Side-chain requirements of a minibinder against a spirochete fatty acid metabolism regulator

The target is a fatty acid metabolism regulator protein from an unclassified member of the Spirochaetota, and the sequence used may be just one domain of it. The binder has 76 residues. Structures and changes in binding all come from a computational model of the interface, and none is measured.

Target sequence: MAYKKSEQTKEKILLCAEKVFSAKGYYEAQISDIARLAKIAKGTIYQYFESKEALFVFLIERYVEEWERYVSLSLDDFLGDVNPQESAHKYLHHRIEKTMIFFSENQDRANIVLRVGLGLRDDIESAIKIFENKIMEAIIRDIKIGQRFGHISKNLNIELAGNAILGGILRISYFYFVLKQETFGFGNIDDFSNEVVLLIENTLAMYK

Starting binder: GSDDEEDDALTRELLDQIRISYNKETREVTYVDVETGTSRTFPIPKDGMSSDQVFTLVYDYLEEFVELLKEERRRR

Here is the predicted structure of the unmutated complex.
């Protein structure tokens, strides 16, 4: 009972924090706003989170965990009676598609991680970058694999290419899921994802 | 220079003739060169790995298999 109720309260705080951070931004959001929306005492929030920054960092880390679950793919689904390049393409497409779904399903989440990452204080900038760094790790890994197997030039500057791809993914997601709020009717997310994958592959000048 | 480009071209050629399969029951991944029948099987350790970690491991094993195939080609 106490364990279950404690987790229910924590989840309520996080849900309400998400809404407040999305609506007001980090700097204008106050713990009192979150407490009011959640219909709990301000002191109750402090039992779970030391500060507004700790709450925000925890929320961002939760987003990483959620994103990792979205992009997860079993080996049975990944591998098949195809060559390694086709398997890698399927995995890239899967990751892109699930990332687009991740942003399309929760506009507050998208608004928080896609809008807020520029020009922030060092302490808040590092918190926002937690999510971006997880995506960057995947991008850099994929580029290095492509270079190891001769599909991407070993002369490609990984830092430059990785940042170009990350920036493109974040900007495209922000435009379509936060500003425009439409991607060819959502019922066509596969086609949208195919276009994003094509842009990535062209940016990397991949050898067939 | 040109040695690197030839090596990359050979790697791409070999990749076209490789197939990768996974046996869920034994937790093993198998690489087969469909032109020669050469094969190797490697373990996928415990369930605690993320999809990205498993993906990376599969490609680490693939690199090992590609090097085996290159050695075979040099001996023919």
């Amino acid at each position: 009972m106490a364990y279950k109720k404690s987790e229910q309260t924590k989840e309520k705080i996080l849900l309400c924090a998400e809404k407040v951070f999305s609506a007001k931004g980090y700097y204008e959001a106050q713990i009192s706003d979150i407490a009011r929306l959640a219909k709990i005492a301000k002191g109750t929030i402090y039992q779970y989170f030391e500060s507004k920054e700790a709450l925000f960092v925890f929320l961002i880390e939760r987003y990483v965990e959620e994103w990792e679950r979205y992009v997860s793919l079993s080996l049975d689904d990944f591998l098949g009676d195809v060559n390694p390049q086709e398997s890698a393409h399927k995995y890239l497409h899967h990751r892109i598609e699930k990332t687009m779904i991740f942003f399309s399903e929760n506009q507050d989440r998208a608004n928080i991680v896609l809008r807020v990452g520029l020009g922030l204080r060092d302490d808040i900038e590092s918190a926002i970058k937690i999510f971006e760094n997880k995506i960057m790790e995947a991008i850099i890994r994929d580029i290095k694999i492509g270079q190891r197997f001769g599909h991407i030039s070993k002369n490609l500057n990984i830092e430059l290419a990785g940042n170009a791809i990350l920036g493109g993914i974040l900007r495209i997601s922000y435009f379509y899921f936060v500003l425009k709020q439409e991607t060819f009717g959502f019922g066509n997310i596969d086609d949208f994802s195919n276009e994003v994958v094509l842009l990535i592959e062209n940016t990397l000048a991949m050898y067939k | 220079g040109s040695d690197d480009e030839e090596d990359d071209a050979l790697t791409r050629e070999l990749l076209d003739q490789i197939r990768i399969s996974y046996n869920k029951e034994t937790r093993e991944v198998t690489y087969v060169d469909v032109e020669t029948g050469t094969s190797r099987t490697f373990p996928i350790p415990k369930d605690g790995m993320s999809s990205d970690q498993v993906f990376t491991l599969v490609y680490d094993y693939l690199e090992e298999f590609v090097e085996l195939l290159k050695e075979e080609r040099r001996r023919r």

The site combines helical residues of the target, including Leu75, Phe78, Pro84, Tyr91, Ile145 and Phe149, with loop residues such as Leu73, Leu79 and Gly150. Around them lie the charged Asp76, Arg141, Asp142, Arg148 and Lys154. The binder meets this surface with both helices, its first strand and adjoining loops. Each mutant is made from, and compared with, the working design, meaning the best so far.

The first mutant is M49Q+F55Y, and the predicted verdict is an improved binder. In the binder's second helix, Phe55 lies against target Phe78, Tyr91 and Ile145. Tyrosine keeps these contacts, reaches target Arg141 and hydrogen bonds to Asp142, as suits a ring at the polar edge of a hydrophobic patch. Loop position 49 has no lasting contact before or after, so the hydroxyl is the likelier cause, though it is not tested alone. Both mutations enter the working design.

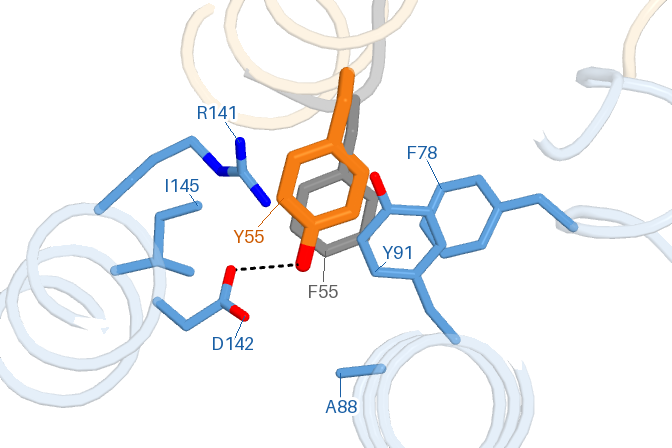
F55Y beside target Phe78, Tyr91, Arg141, Asp142 and Ile145, with the old side chain gray, the new one orange and target residues blue. Each close-up shows one of several predicted models, with close polar atoms joined by dashes; the text follows the consensus of the predictions, so the two can differ.

After R19Q+I20N, the binder is predicted to bind far more loosely, and the model cannot place it reliably. In the binder's first strand, Arg19 rests against target Val82 and Asn83, and Ile20 against Leu79 and Pro84. An amide is a plausible mismatch for those last two nonpolar residues, but shortening the arginine may also matter.

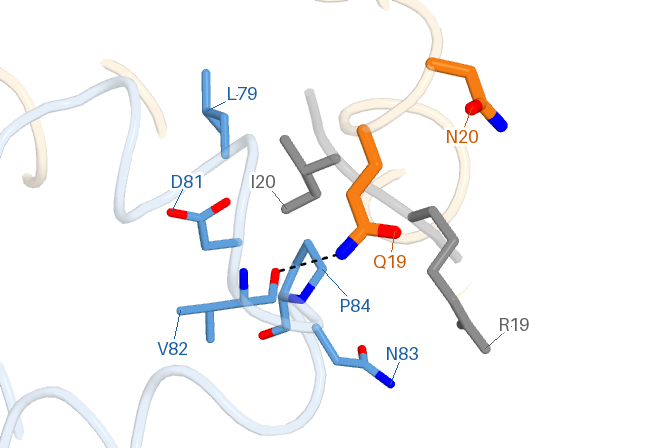
R19Q+I20N with target Leu79, Val82, Asn83 and Pro84.

Once L62F+V66I is made, the predicted interaction is severely undermined, with no dependable binding arrangement. Binder Leu62 fits against target Pro84 and Phe149, while Val66, a helical turn later, only grazes Phe149. Both replacements are hydrophobic but larger, which suggests crowding.

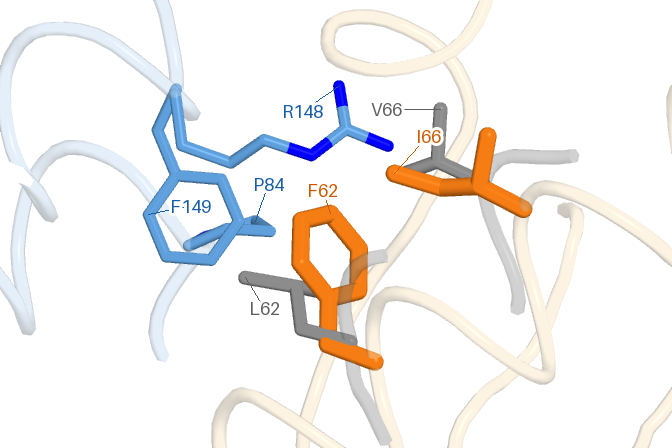
L62F+V66I with target Pro84, Arg148 and Phe149.

For Y22N+V58A, the predicted verdict is an impaired binder. Asparagine at strand position 22 keeps the tyrosine's contact with target Leu75 and adds a hydrogen bond to Asp76. In the second helix, Val58 brushes target Leu75, Phe78 and Leu79, and alanine no longer reaches Leu79. The new bond apparently cannot make up for the lost nonpolar bulk.

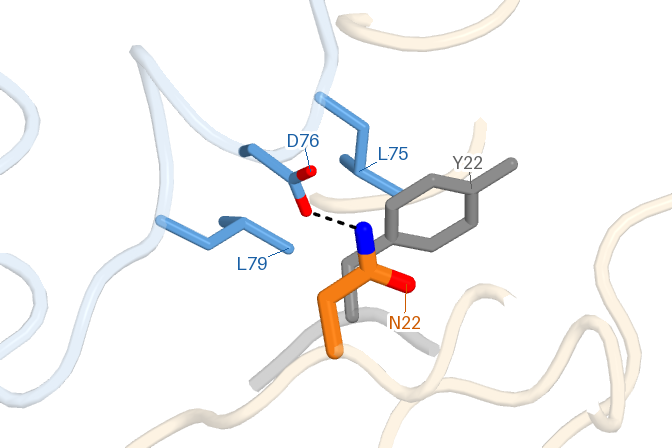
Y22N with target Leu75, Asp76 and Leu79.

After R12K+Y55F, the binder is predicted to bind more loosely. Arg12, in its first helix, hydrogen bonds to the backbone of target Gly150 and leans on His151 and Tyr207, whereas lysine merely touches Gly150. Phe55 stays in its hydrophobic patch but gives up target Arg141 and the bond to Asp142. Either loss could explain the decline, which comes despite new backbone bonds from binder Ile20 to target Asp81 and Val82.

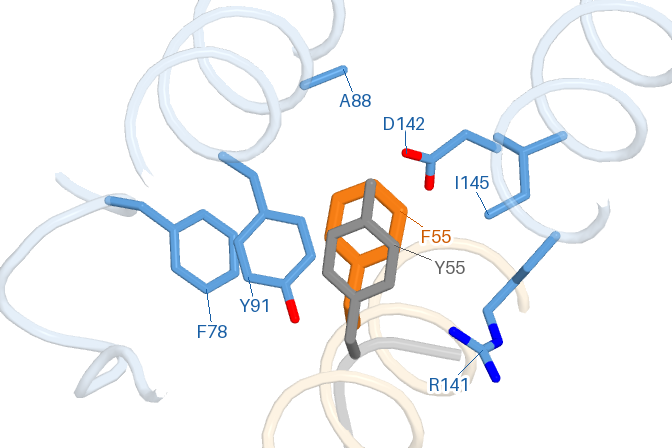
Y55F with target Phe78, Tyr91, Arg141, Asp142 and Ile145.

With I20D+Y22A, the modelled interaction is badly weakened and the binder's placement becomes uncertain. Its strand loses the isoleucine that covers target Leu79 and Pro84 and the ring that covers Leu75. Aspartate would be costly to bury there, and alanine is probably too short to replace the ring.

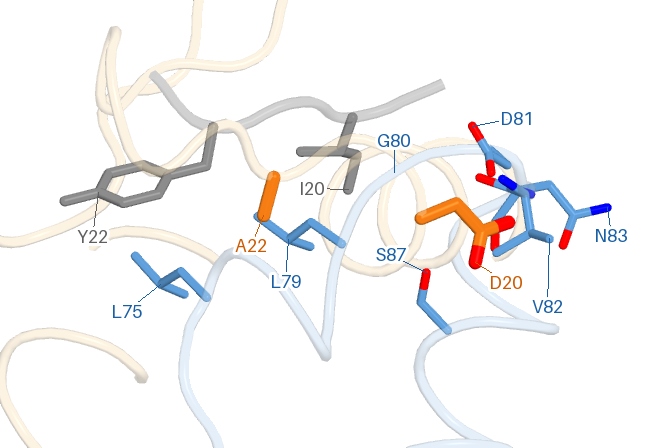
I20D+Y22A laid onto the earlier design's pose, near target Leu75, Leu79, Asp81 and Val82.

The prediction for T11I+E72Q is an impaired binder. First-helix position 11 touches target Phe149 as either threonine or isoleucine, and position 72 holds no steady contact in either form. Elsewhere, binder Arg12 leaves target Tyr207 and binder Tyr59 leaves Phe78, while the strand gains backbone bonds. These mixed shifts do not clearly explain the result.

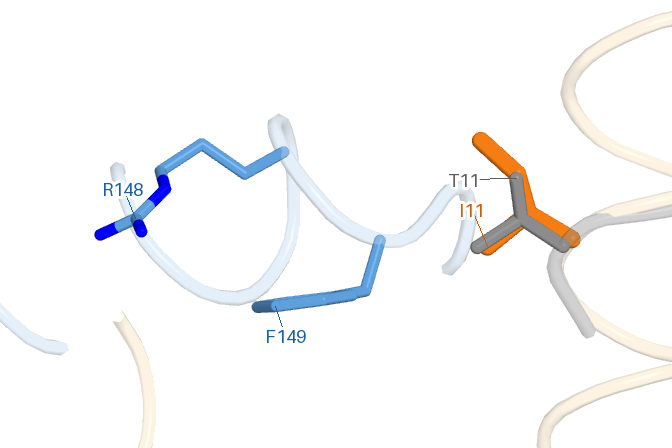
T11I with target Arg148 and Phe149.

After Y22W+L62D, the binder is expected to bind much more loosely. Trp22 extends the tyrosine's contact with target Leu75 to Asp76 and Leu79 and hydrogen bonds to Asp76, although binder Arg19 and Ile20 lose contacts. Asp62 still lies against target Pro84 and Phe149, putting a charge where leucine offered a nonpolar surface. That mismatch is the more obvious suspect, but the tryptophan may contribute.

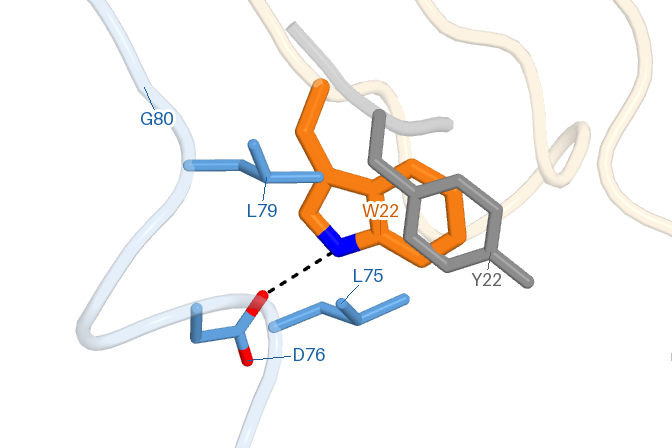
Y22W with target Leu75, Asp76 and Leu79.

Once I20P+S50L is made, the predicted interaction is strengthened. Pro20 keeps the isoleucine's nonpolar contacts with target Leu79 and Pro84. In the binder's loop, Ser50 has no steady partner, but leucine settles against target Leu73, Phe78 and Tyr91. Backbone hydrogen bonds also form from Leu50 to target Leu73 and from binder Gly48 to target Leu75. The leucine appears to anchor the loop, although the proline's share cannot be separated. Both mutations join the working design.

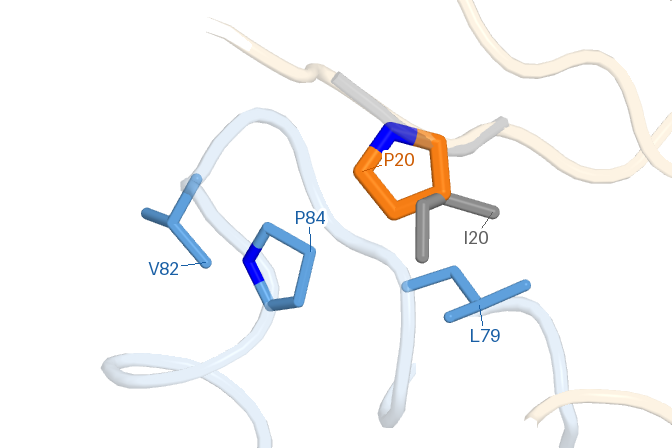
I20P with target Leu79, Val82 and Pro84.

For D16N+V54G, the predicted verdict is a heavily impaired binder. Asp16, in the first helix, hydrogen bonds to target Asn83, which asparagine only skims. Glycine removes Val54's contact with target Leu75 and may destabilize the second helix. The neighboring binder loop also loses its backbone bonds to the target, and Leu50 slips off target Phe78.

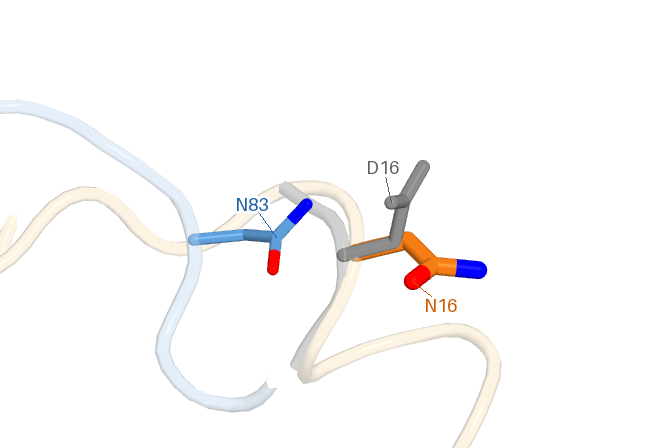
D16N with target Asn83.

After R12E+K70L, the binder is predicted to bind far more weakly. Glu12 still touches target Gly150 but loses the arginine's bond to that backbone and its contacts with His151 and Tyr207, as expected of a shorter side chain that cannot donate to a carbonyl. The salt bridge from binder Asp60 to target Arg148 also disappears. Position 70 has no lasting contact either way, so position 12 is the more probable cause.

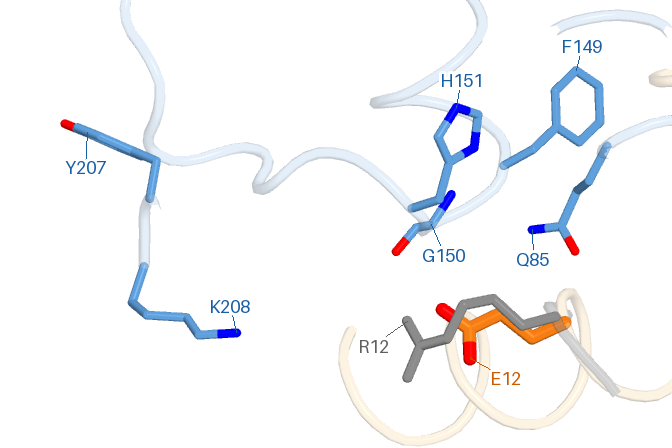
R12E with target Gly150, His151 and Tyr207.

Once Y22H+T56I is made, the predicted interaction stays about the same, and the working design is retained. His22 keeps a ring against target Leu75 and adds a hydrogen bond to Asp76, while helix position 56 remains without a steady partner. The gain may be offset as binder Pro20 leaves target Pro84 and binder Leu50 leaves Leu73.

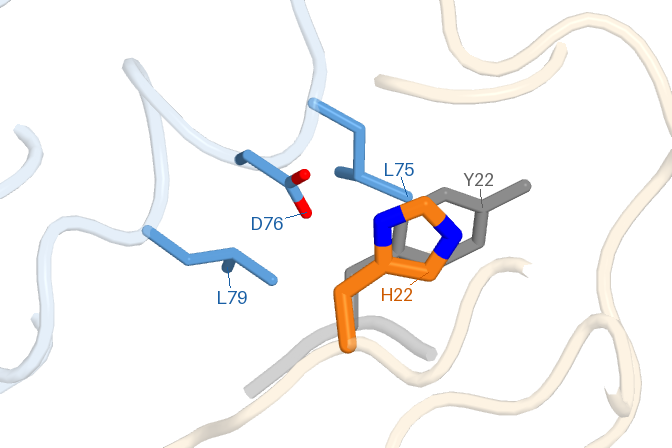
Y22H with target Leu75, Asp76 and Leu79.

The prediction for P20E+E63N is a severely impaired binder, with no trustworthy placement. Glutamate brings a charge to the strand position facing target Leu79 and Pro84. In the second helix, Glu63 forms a salt bridge with target Arg148 and touches Phe149, and neutral asparagine cannot supply that charge pairing. Either change could be responsible.

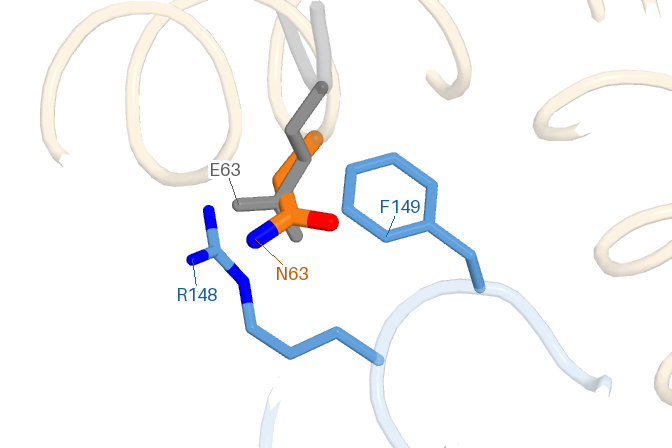
E63N laid onto the earlier design's pose, with target Arg148 and Phe149.

After D8Q+L50H, the binder is expected to bind much more loosely. Gln8, in the first helix, stays beside target Gly150 but loses the aspartate's salt bridge to Lys154. The more polar His50 keeps none of the leucine's contacts with target Leu73, Phe78 and Tyr91. The loop's backbone bonds go too, and binder Tyr55 trades its bond with target Asp142 for one with the Leu73 backbone, suggesting that the whole region rearranges.

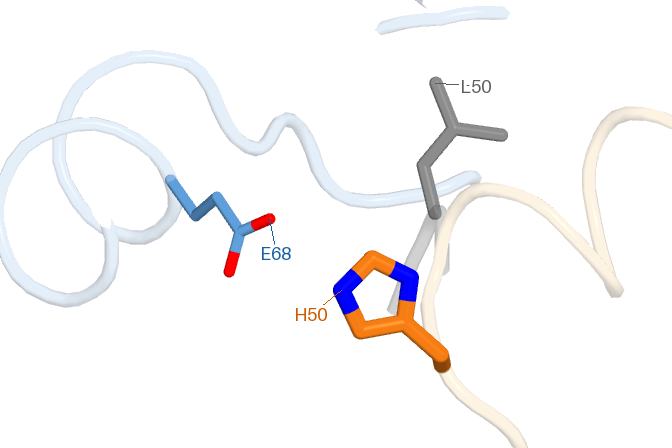
L50H with target Glu68, the old binder laid onto the new pose.

With L50K+E63R, the modelled interaction is undermined. Lys50 also lacks any steady contact, and again the loop's backbone bonds and binder Tyr55's bond to target Asp142 are lost. The repetition suggests that these interactions depend on one another. Arg63 still touches target Phe149, but replaces the salt bridge with a positive charge next to Arg148, a likely further cost.

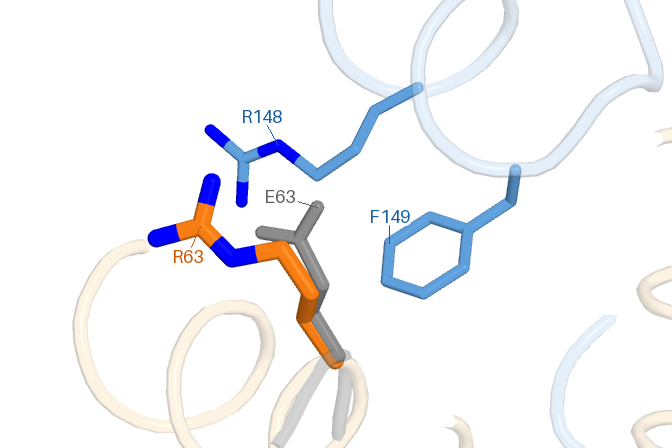
E63R with target Arg148 and Phe149.

For D16G+R19E, the predicted verdict is a greatly impaired binder. Gly16 exchanges the aspartate's hydrogen bond to target Asn83 for a backbone bond to Gln85. Glu19 loses the arginine's contacts with target Val82 and Asn83, perhaps because nearby Asp81 repels it. Binder Pro20 also leaves target Leu79, and binder Gly48 loses its bond to Leu75.

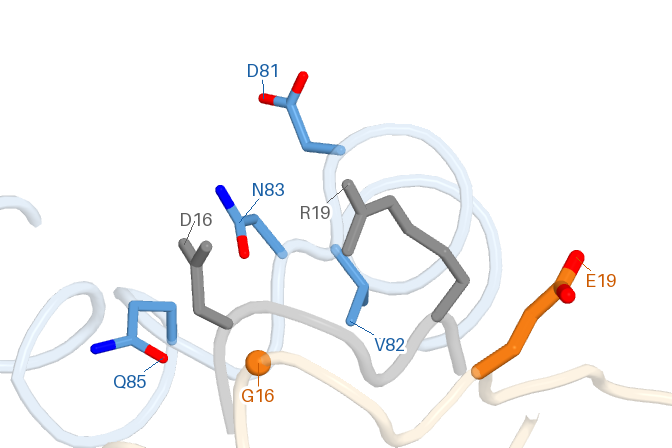
D16G+R19E with target Asp81, Val82, Asn83 and Gln85.

The best design overall carries I20P+M49Q+S50L+F55Y. Its interface is modelled with confidence, and it is predicted to bind far better than the starting binder.

Final binder: GSDDEEDDALTRELLDQIRPSYNKETREVTYVDVETGTSRTFPIPKDGQLSDQVYTLVYDYLEEFVELLKEERRRR

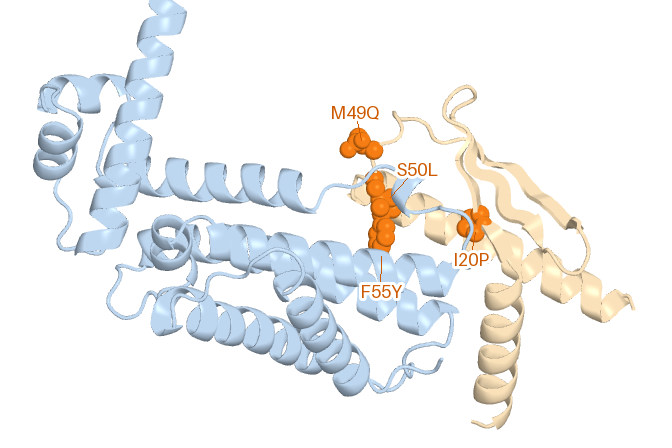
The final complex, with the target pale blue, the binder pale orange and side chains that differ from the start shown as orange spheres.

Because every mutant pairs two changes, the preferences at single positions are inferences. The predictions favor close-fitting nonpolar cover of the target's hydrophobic surface: binder Leu50 against Leu73, Phe78 and Tyr91, proline or isoleucine at binder position 20 against Leu79 and Pro84, and binder Leu62 against Pro84 and Phe149. Target Leu75 is best served by binder Val54 and a modest ring, tyrosine or histidine, at position 22. Binder Tyr55 and Tyr59 span target Phe78 and Ile145, with the Tyr55 hydroxyl reaching Asp142.

At the rim, the predictions favor keeping binder Arg12 at the target's Gly150 backbone, binder Asp16 and Arg19 at its Asn83 loop, and acids at binder positions 8, 52, 60 and 63 opposite target Lys154, Arg141 and Arg148. They disfavor polar or charged replacements at binder positions 20, 50 and 62, extra bulk around 62 and 66, glycine at 16 or 54, and charge reversal at 12, 19 or 63. An added hydrogen bond to target Asp76 comes with no predicted gain in any mutant, so preserving the nonpolar fit takes priority.